Reading an antibody interface with a SipL SPOCS domain

A proline sits within a strand of the target, a SipL SPOCS domain-containing protein from Pseudobacteroides, and both chains of the starting antibody Fv rest against it. The surrounding site mixes aromatic, polar and charged residues.

Target: MNSEIVLTSILLGSQDNIKSRKVLKGSFVLEEGQMDIYEIRKINAAICDVNDYEDEGTYYASGKVKVTMDYLVEKDCDNVESITYYLPFFLNREDKLEELQLERLSINVLFPRSLEIEAYVISCSCK

Starting antibody: VH: QVQLQESGPGLVKPSETLSLTCSISGVSISTQVLSWIRQSPGKGLEWIGYIYSSGSTYYNPSLKSRLTISVDTSKNQFSLKITSVTAADTAVYYCASGDKYLPSYFEYWGQGTPVTVSS VL: EIVLTQSPATLSVSPGGRASLSCRASQSIDDNFSWYQQKPGQAPRLVIYGTDVPGTDISPRFSGSRSGTDFNLTISRMQSGDFAVYFCQQGVGQTATFGQGTKLEIK

The two are predicted to dock like this:
């Protein structure tokens, strides 16, 4: 049984603010000692570990999308497990002052132990 | 600085057991996927298997019946045993690791240890 | 079974030139893909992971890309230390496989 969960952020201003976009996709399987997923309860995601690069006038950023998920291990229980996975990215920026944002996150749970995570990272002129 | 170092005999007789150890420093072993990879002139790079610090393993199906990978967290070491070796097991053996929270890749490598299977 | 096929087997490039190496996967592997550099007598070194993310201390002259199941490594402004053998690697599921290698040599 599969379940898809989609989170979308709302950008301040128009879509014309977006200067570049990167779509990231990763597949993960729970480690043998981790409890099976019954139901996802909470998802938190953020961009972290950002580094800036320059090569011959072109600007780049690298970083990771950190995705933390809390889940129930069985029906009718209070037991909540937490897992974290990262999606690394590397994208162009027109200006080193552009802001990185997580535009969209899609999590597809392939019950009981597999996840596919897709993330959209944007660089924008948001200030 | 992260360092991985292989150790073990460089010469093993046919039908005997190849046994290697990898020592790890500079990173917490609990955050890593710990892998063995070998390289031979005829077959290039071949992934052997991996182990987590919890003891969970996964082996290359082509070698699975002859393999044992073990971890000793108190010594920051993990090991490889291959039973019933033949000349086809002659290779340079590497230990390698990568962050278990990221998609699979091998960020850190030992320098490699050559192993010859010969009479 | 996922097979990675690298081309060409050998590529000759002048110092300062540009190299483009190809690796094709027999089926979809998304971004579970890495490139390694290996010089004689040394262990492989991670160059690119996640299709296009540079490894630690890797020059921006190295860039990765993907179109479907076709992956490329591009090396701009070739330096003497860049002449080596390059391997691609997929990490889908709980397995790993490597391509057969491309030797990048001085023209």
């Amino acid at each position: 049984m599969n379940s898809e969960i989609v989170l979308t952020s709302i950008l301040l201003g128009s879509q014309d603010n977006i200067k570049s976009r990167k779509v990231l996709k990763g597949s993960f399987v729970l480690e043998e000692g981790q409890m099976d997923i019954y139901e996802i309860r909470k998802i938190n995601a953020a961009i972290c570990d950002v580094n800036d690069y320059e090569d011959e006038g072109t600007y780049y950023a690298s970083g990771k999308v950190k995705v933390t998920m809390d889940y129930l291990v069985e029906k009718d229980c209070d037991n909540v497990e937490s897992i974290t996975y990262y999606l690394p990215f590397f994208l162009n920026r027109e200006d080193k002052l552009e802001e990185l944002q997580l535009e969209r996150l899609s999590i597809n749970v392939l019950f009981p132990r597999s996840l596919e995570i897709e993330a959209y990272v944007i660089s924008c002129s948001c200030k | 600085q992260v360092q991985l170092q292989e150790s073990g005999p460089g010469l093993v007789k046919p039908s005997e057991t190849l046994s290697l150890t990898c020592s790890i420093s500079g990173v917490s072993i609990s955050t890593q996927v710990l892998s063995w990879i070998r390289q031979s002139p005829g077959k290039g790079l071949e992934w052997i298997g991996y182990i987590y610090s919890s003891g969970s393993t996964y082996y290359n199906p082509s070698l699975k019946s002859r393999l044992t990978i073990s971890v000793d967290t108190s010594k920051n070491q993990f090991s490889l045993k291959i039973t019933s070796v033949t000349a086809a097991d002659t290779a340079v053996y590497y230990c390698a690791s990568g962050d278990k929270y990221l998609p699979s890749y091998f960020e850190y490598w030992g320098q490699g240890t050559p192993v010859t299977v010969s009479s | 079974e996922i097979v990675l096929t690298q081309s060409p087997a050998t590529l000759s490039v002048s110092p300062g030139g540009r190299a483009s190496l190809s690796c094709r996967a027999s089926q979809s592997i998304d971004d579970n893909f890495s490139w390694y550099q290996q010089k004689p007598g040394q262990a492989p070194r991670l160059v690119i992971y996640g299709t296009d993310v540079p490894g630690t201390d890797i020059s921006p002259r190295f860039s990765g890309s993907r179109s479907g199941t076709d992956f490329n490594l591009t090396i701009s402004r070739m330096q003497s230390g860049d002449f080596a053998v390059y391997f691609c690697q997929q990490g889908v599921g709980q397995t790993a496989t490597f391509g057969q290698g491309t030797k990048l040599e001085i023209k």

A structure prediction model's assessment of the interface supplies the effect of each substitution, so structures and outcomes alike are computed, not measured. Numbering is sequential along each chain, and antibody residues are marked VH or VL. Each design is compared with the working design, the best so far.

Would changing VL proline 54 to valine help or hurt the interaction with the target? Prediction: it hurts. Both side chains lie against target Phe90 from CDR-L2, so the contacts do not explain the loss. Proline's rigid ring may help shape the loop.

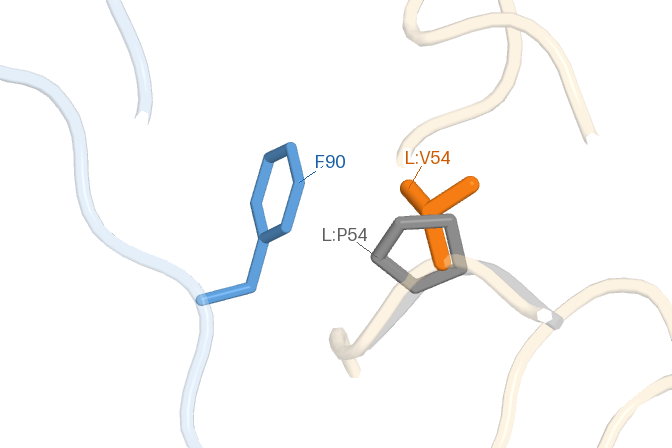
VL proline 54 to valine beside target Phe90, with the old side chain gray, the new one orange and target residues blue. Dashes in these pictures mark polar contacts in a single prediction; the text follows the consensus of the predictions, so the two can differ.

Hypothetically, would VH leucine 102 to methionine, with VL asparagine 32 to aspartate, make binding worse or better? Prediction: better. In CDR-H3, methionine touches target Lys64, Tyr86 and Pro88, just as leucine does. In CDR-L1, aspartate turns a glancing contact with target Ser27 into a hydrogen bond. That bond is a plausible contributor, but neither substitution is tested alone. Both enter the working design.

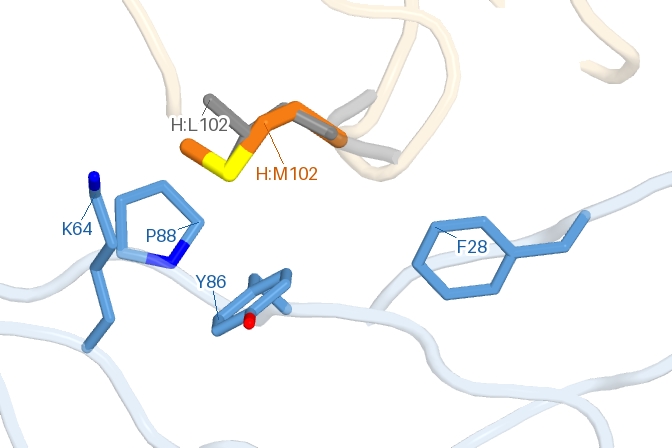
VH leucine 102 to methionine, with target Phe28, Lys64, Tyr86 and Pro88.

Is the VH serine 56 to asparagine variant worse at binding than the working design? Prediction: yes, it is worse. This CDR-H2 serine hydrogen-bonds to the backbone and side chain of target Glu32, whereas asparagine only rests against that residue. Bonds from VH Ser54 to target Glu31 and from VL Asp32 to target Ser27 also disappear. The smaller side chain may fit better here.

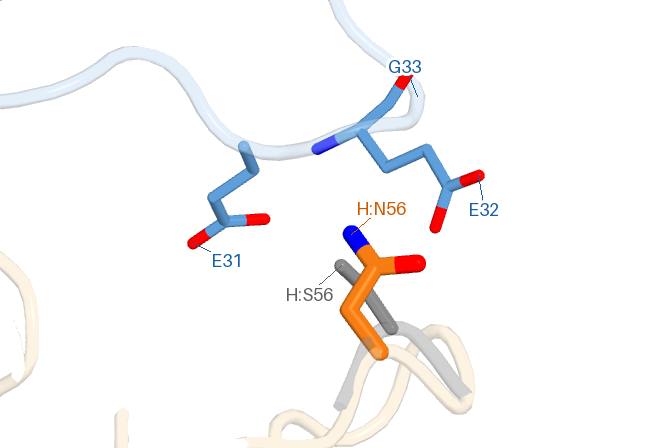
VH serine 56 to asparagine, with target Glu31, Glu32 and Gly33.

Does the VL aspartate 30 to asparagine variant bind more tightly than the working design? Prediction: yes, it binds more tightly. This CDR-L1 position still touches target Lys25 but no longer puts a negative charge near target Glu116, and VL Asp32 gains contact with target Gly26. Relief of repulsion probably helps outweigh the losses: VH Ser56 gives up its bonds to target Glu32, and VH Lys100 its salt bridge to target Glu31. The substitution is kept.

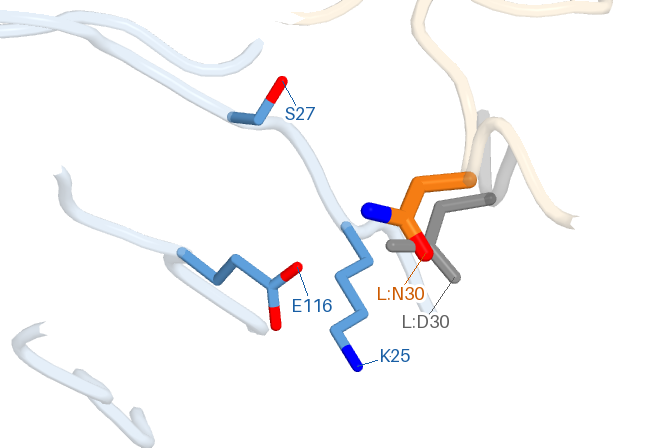
VL aspartate 30 to asparagine, with target Lys25, Ser27 and Glu116.

Does VL aspartate 32 to glutamine, with VL glutamine 94 to tryptophan, compromise binding? Prediction: yes, binding is compromised. VL Gln32 keeps the bond to the backbone of target Ser27 but loses the serine side chain and target Gly26. In CDR-L3, tryptophan gives up glutamine's contact with target Val29 and finds no steady partner. VL Asp31 also loses its bonds to the backbone of target Lys25. Either substitution could be responsible.

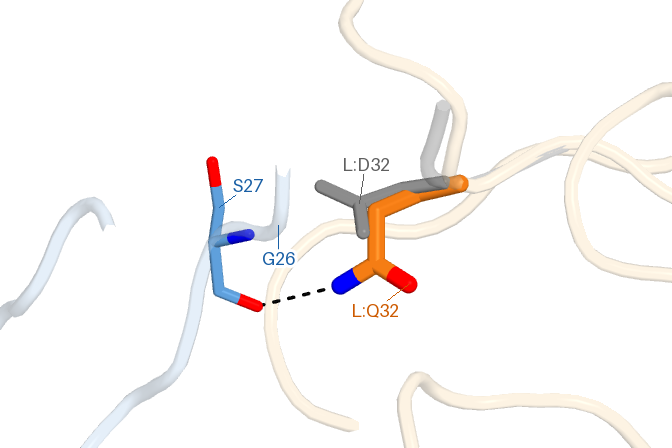
VL aspartate 32 to glutamine, with target Gly26 and Ser27.

Would VL aspartate 32 to isoleucine help or hurt the interaction? Prediction: it hurts greatly. Isoleucine's branched, nonpolar side chain cannot replace the hydrogen bonds to target Ser27 and makes no lasting target contact. Neighbouring VL Asp31 again loses its bonds to target Lys25, suggesting that aspartate helps seat the loop against this strand. The return of the VH Lys100 salt bridge does not compensate.

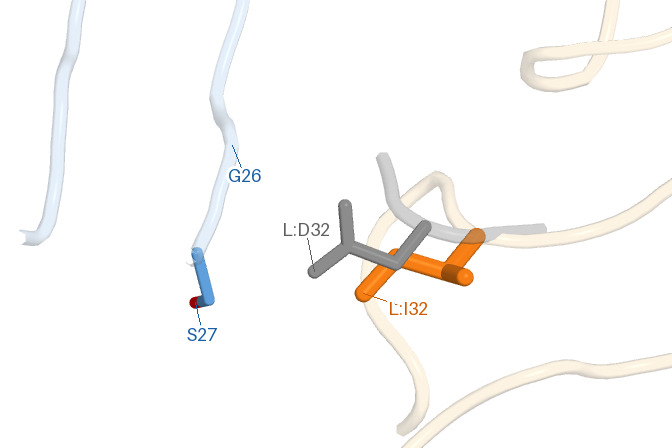
VL aspartate 32 to isoleucine, with target Gly26 and Ser27.

Is the VH tyrosine 52 to lysine variant a worse binder than the working design? Prediction: yes, it is worse. Lysine preserves this CDR-H2 position's contact with target Glu31 and adds a salt bridge. Meanwhile, the bond to the side chain of target Ser27 passes from VL Asp32 to VL Asn30. A flexible charge pair may be a poor exchange for the ring's packing.

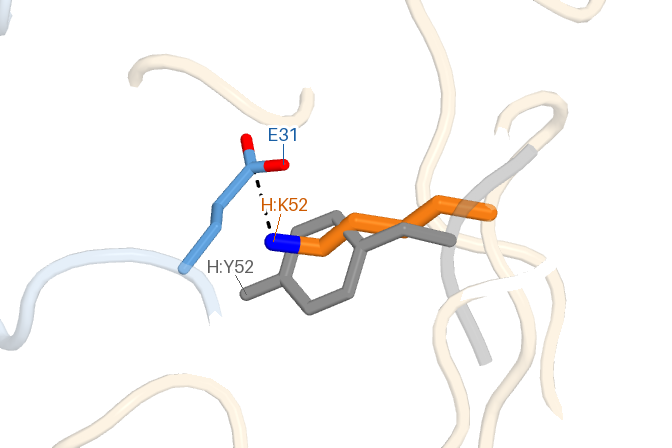
VH tyrosine 52 to lysine, with target Glu31.

With VH tyrosine 52 to serine and VL asparagine 30 to aspartate, does the antibody bind more tightly? Prediction: no, binding is weaker. Serine replaces ring packing with a hydrogen bond to target Glu31. Aspartate bonds to target Ser27 but brings negative charge back beside target Glu116, while VL Asp32 loses contact with target Gly26 and a bond to Ser27. The earlier comparison at VL position 30 implicates the charge, though losing tyrosine may also matter.

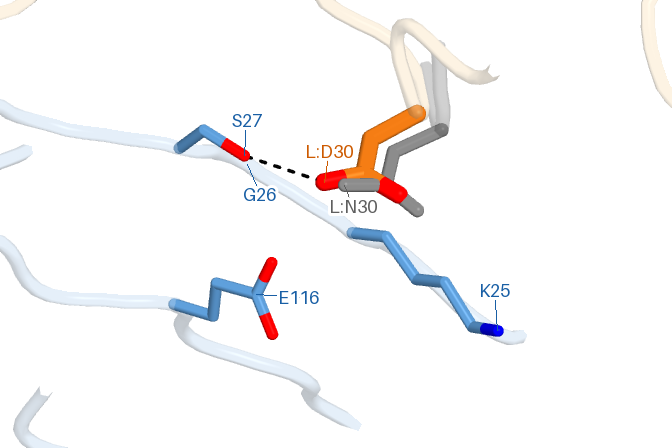
VL asparagine 30 to aspartate, with target Lys25, Gly26, Ser27 and Glu116.

Is binding compromised by VH tyrosine 52 to arginine together with VL aspartate 52 to tryptophan? Prediction: yes, it is. Arginine, like lysine, adds a salt bridge to target Glu31. In CDR-L2, tryptophan trades aspartate's salt bridge with target Lys22 for packing against target Lys22, Leu24 and Phe90. The new contacts apparently do not repay what is removed, although the two effects cannot be separated.

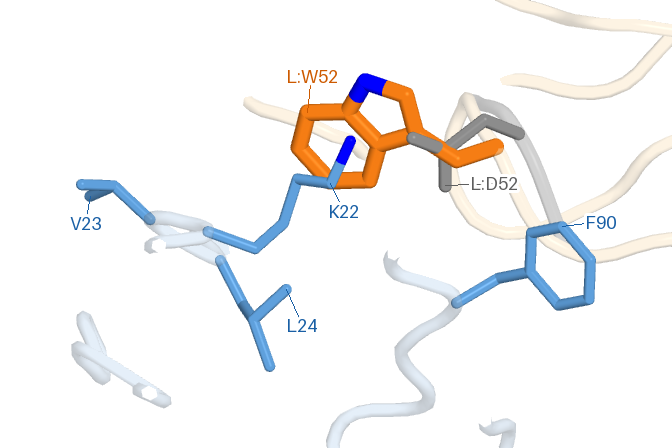
VL aspartate 52 to tryptophan, with target Lys22, Val23, Leu24 and Phe90.

Would VH tyrosine 58 to threonine, plus VL aspartate 32 to histidine, help or hurt? Prediction: the pair hurts. In CDR-H2, the shorter threonine loses tyrosine's hydrogen bond to the backbone of target Leu30. Histidine lies along target Gly26, Ser27 and Phe28 and keeps the bond to the serine's backbone, but not to its side chain. Either lost bond could contribute.

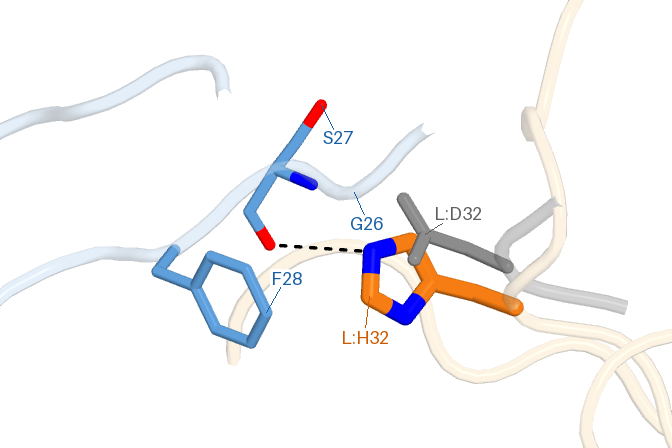
VL aspartate 32 to histidine, with target Gly26, Ser27 and Phe28.

Hypothetically, would VL aspartate 31 to glutamine make binding worse or better? Prediction: worse. Glutamine packs against target Leu24 and Lys25 and still bonds to the lysine's backbone, but the backbone-to-backbone bond is gone. VL Asp32 also loses target Gly26 and a bond to Ser27. The longer side chain may pull CDR-L1 out of alignment with the strand.

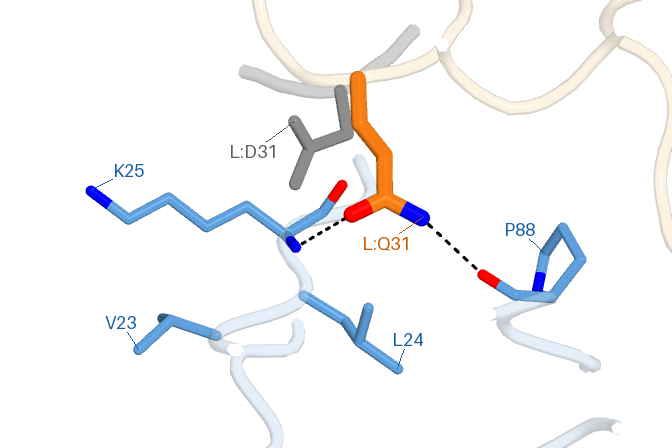
VL aspartate 31 to glutamine, with target Val23, Leu24, Lys25 and Pro88.

Is a design with VL asparagine 30 to leucine and VL valine 92 to tyrosine worse at binding than the working design? Prediction: no, it is better. Where asparagine touches target Lys25, leucine also covers target Gly26, Ser27 and Glu116. In CDR-L3, valine only grazes target Ser27, while tyrosine packs against it and target Glu116, hydrogen-bonding to the glutamate. Together they seem to fill this patch without adding charge. Both are kept.

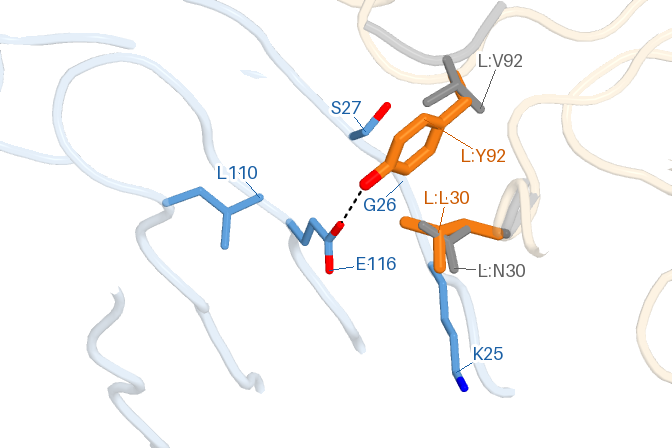
VL asparagine 30 to leucine and VL valine 92 to tyrosine, with target Lys25, Gly26, Ser27, Leu110 and Glu116.

Does VH tyrosine 101 to histidine, with VL tyrosine 49 to asparagine, give tighter binding? Prediction: no, binding is essentially unchanged. In CDR-H3, histidine preserves the packing against target Thr84 and Tyr86 and the backbone bond to the latter. The framework asparagine scarcely reaches target Pro88, which tyrosine packs against, so that contact may be dispensable in this pairing. Neither substitution is carried forward.

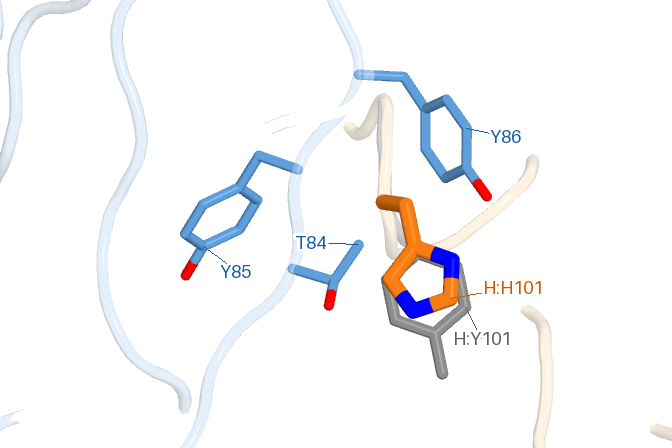
VH tyrosine 101 to histidine, with target Thr84, Tyr85 and Tyr86.

Does VH serine 56 to arginine, with VL tyrosine 92 to valine, compromise binding? Prediction: yes, severely. Arginine lies against target Glu32 and Gly33, which serine now only brushes, while VH Ser54 loses its bond to target Glu31. Valine gives up tyrosine's packing and its bond to target Glu116, and the backbone of VL Gly93 loses its bond to target Ser27. Removing tyrosine is a likely cause, but arginine may share the cost.

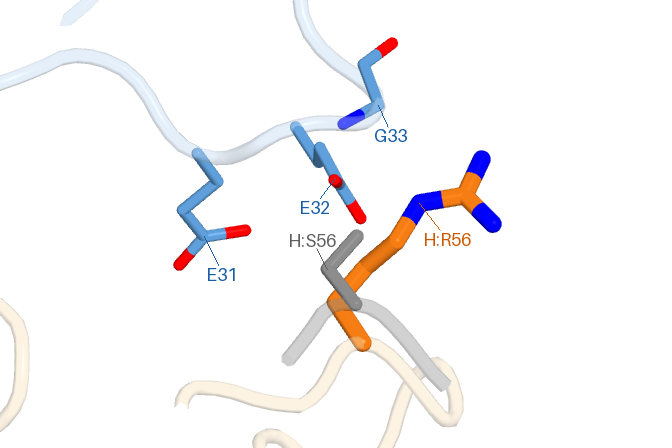
VH serine 56 to arginine, with target Glu31, Glu32 and Gly33.

The best design overall carries VH Met102 with VL Leu30, Asp32 and Tyr92. It is predicted to bind far better than the starting antibody, and its interface is modelled with confidence.

Final antibody: VH: QVQLQESGPGLVKPSETLSLTCSISGVSISTQVLSWIRQSPGKGLEWIGYIYSSGSTYYNPSLKSRLTISVDTSKNQFSLKITSVTAADTAVYYCASGDKYMPSYFEYWGQGTPVTVSS VL: EIVLTQSPATLSVSPGGRASLSCRASQSILDDFSWYQQKPGQAPRLVIYGTDVPGTDISPRFSGSRSGTDFNLTISRMQSGDFAVYFCQQGYGQTATFGQGTKLEIK

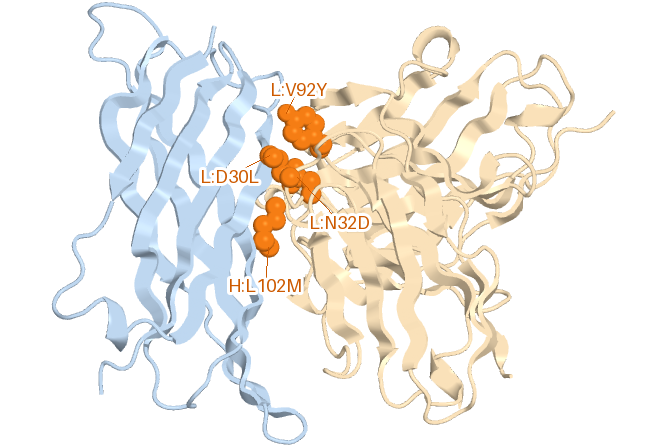
The whole final complex, with the target pale blue, the antibody pale orange and side chains that differ from the start as orange spheres.

The predictions favor a close fit along the target strand from Lys25 to Ser27 and beside target Glu116. That means short, hydrogen-bonding aspartates at VL positions 31 and 32, and an uncharged residue at VL position 30, best as leucine paired with VL Tyr92. Around target Tyr86, Pro88 and Phe90, the favored design packs with VH Met102, VL Val53 and VL Pro54, and either tyrosine or histidine appears acceptable at VH position 101. It also keeps VH Tyr52 against target Glu31, a small serine at VH position 56, and VL Asp52 paired with target Lys22. The predictions discourage negative charge near target Glu116, longer or nonpolar replacements for VL Asp32, and trading the VH Tyr52 ring for a salt bridge.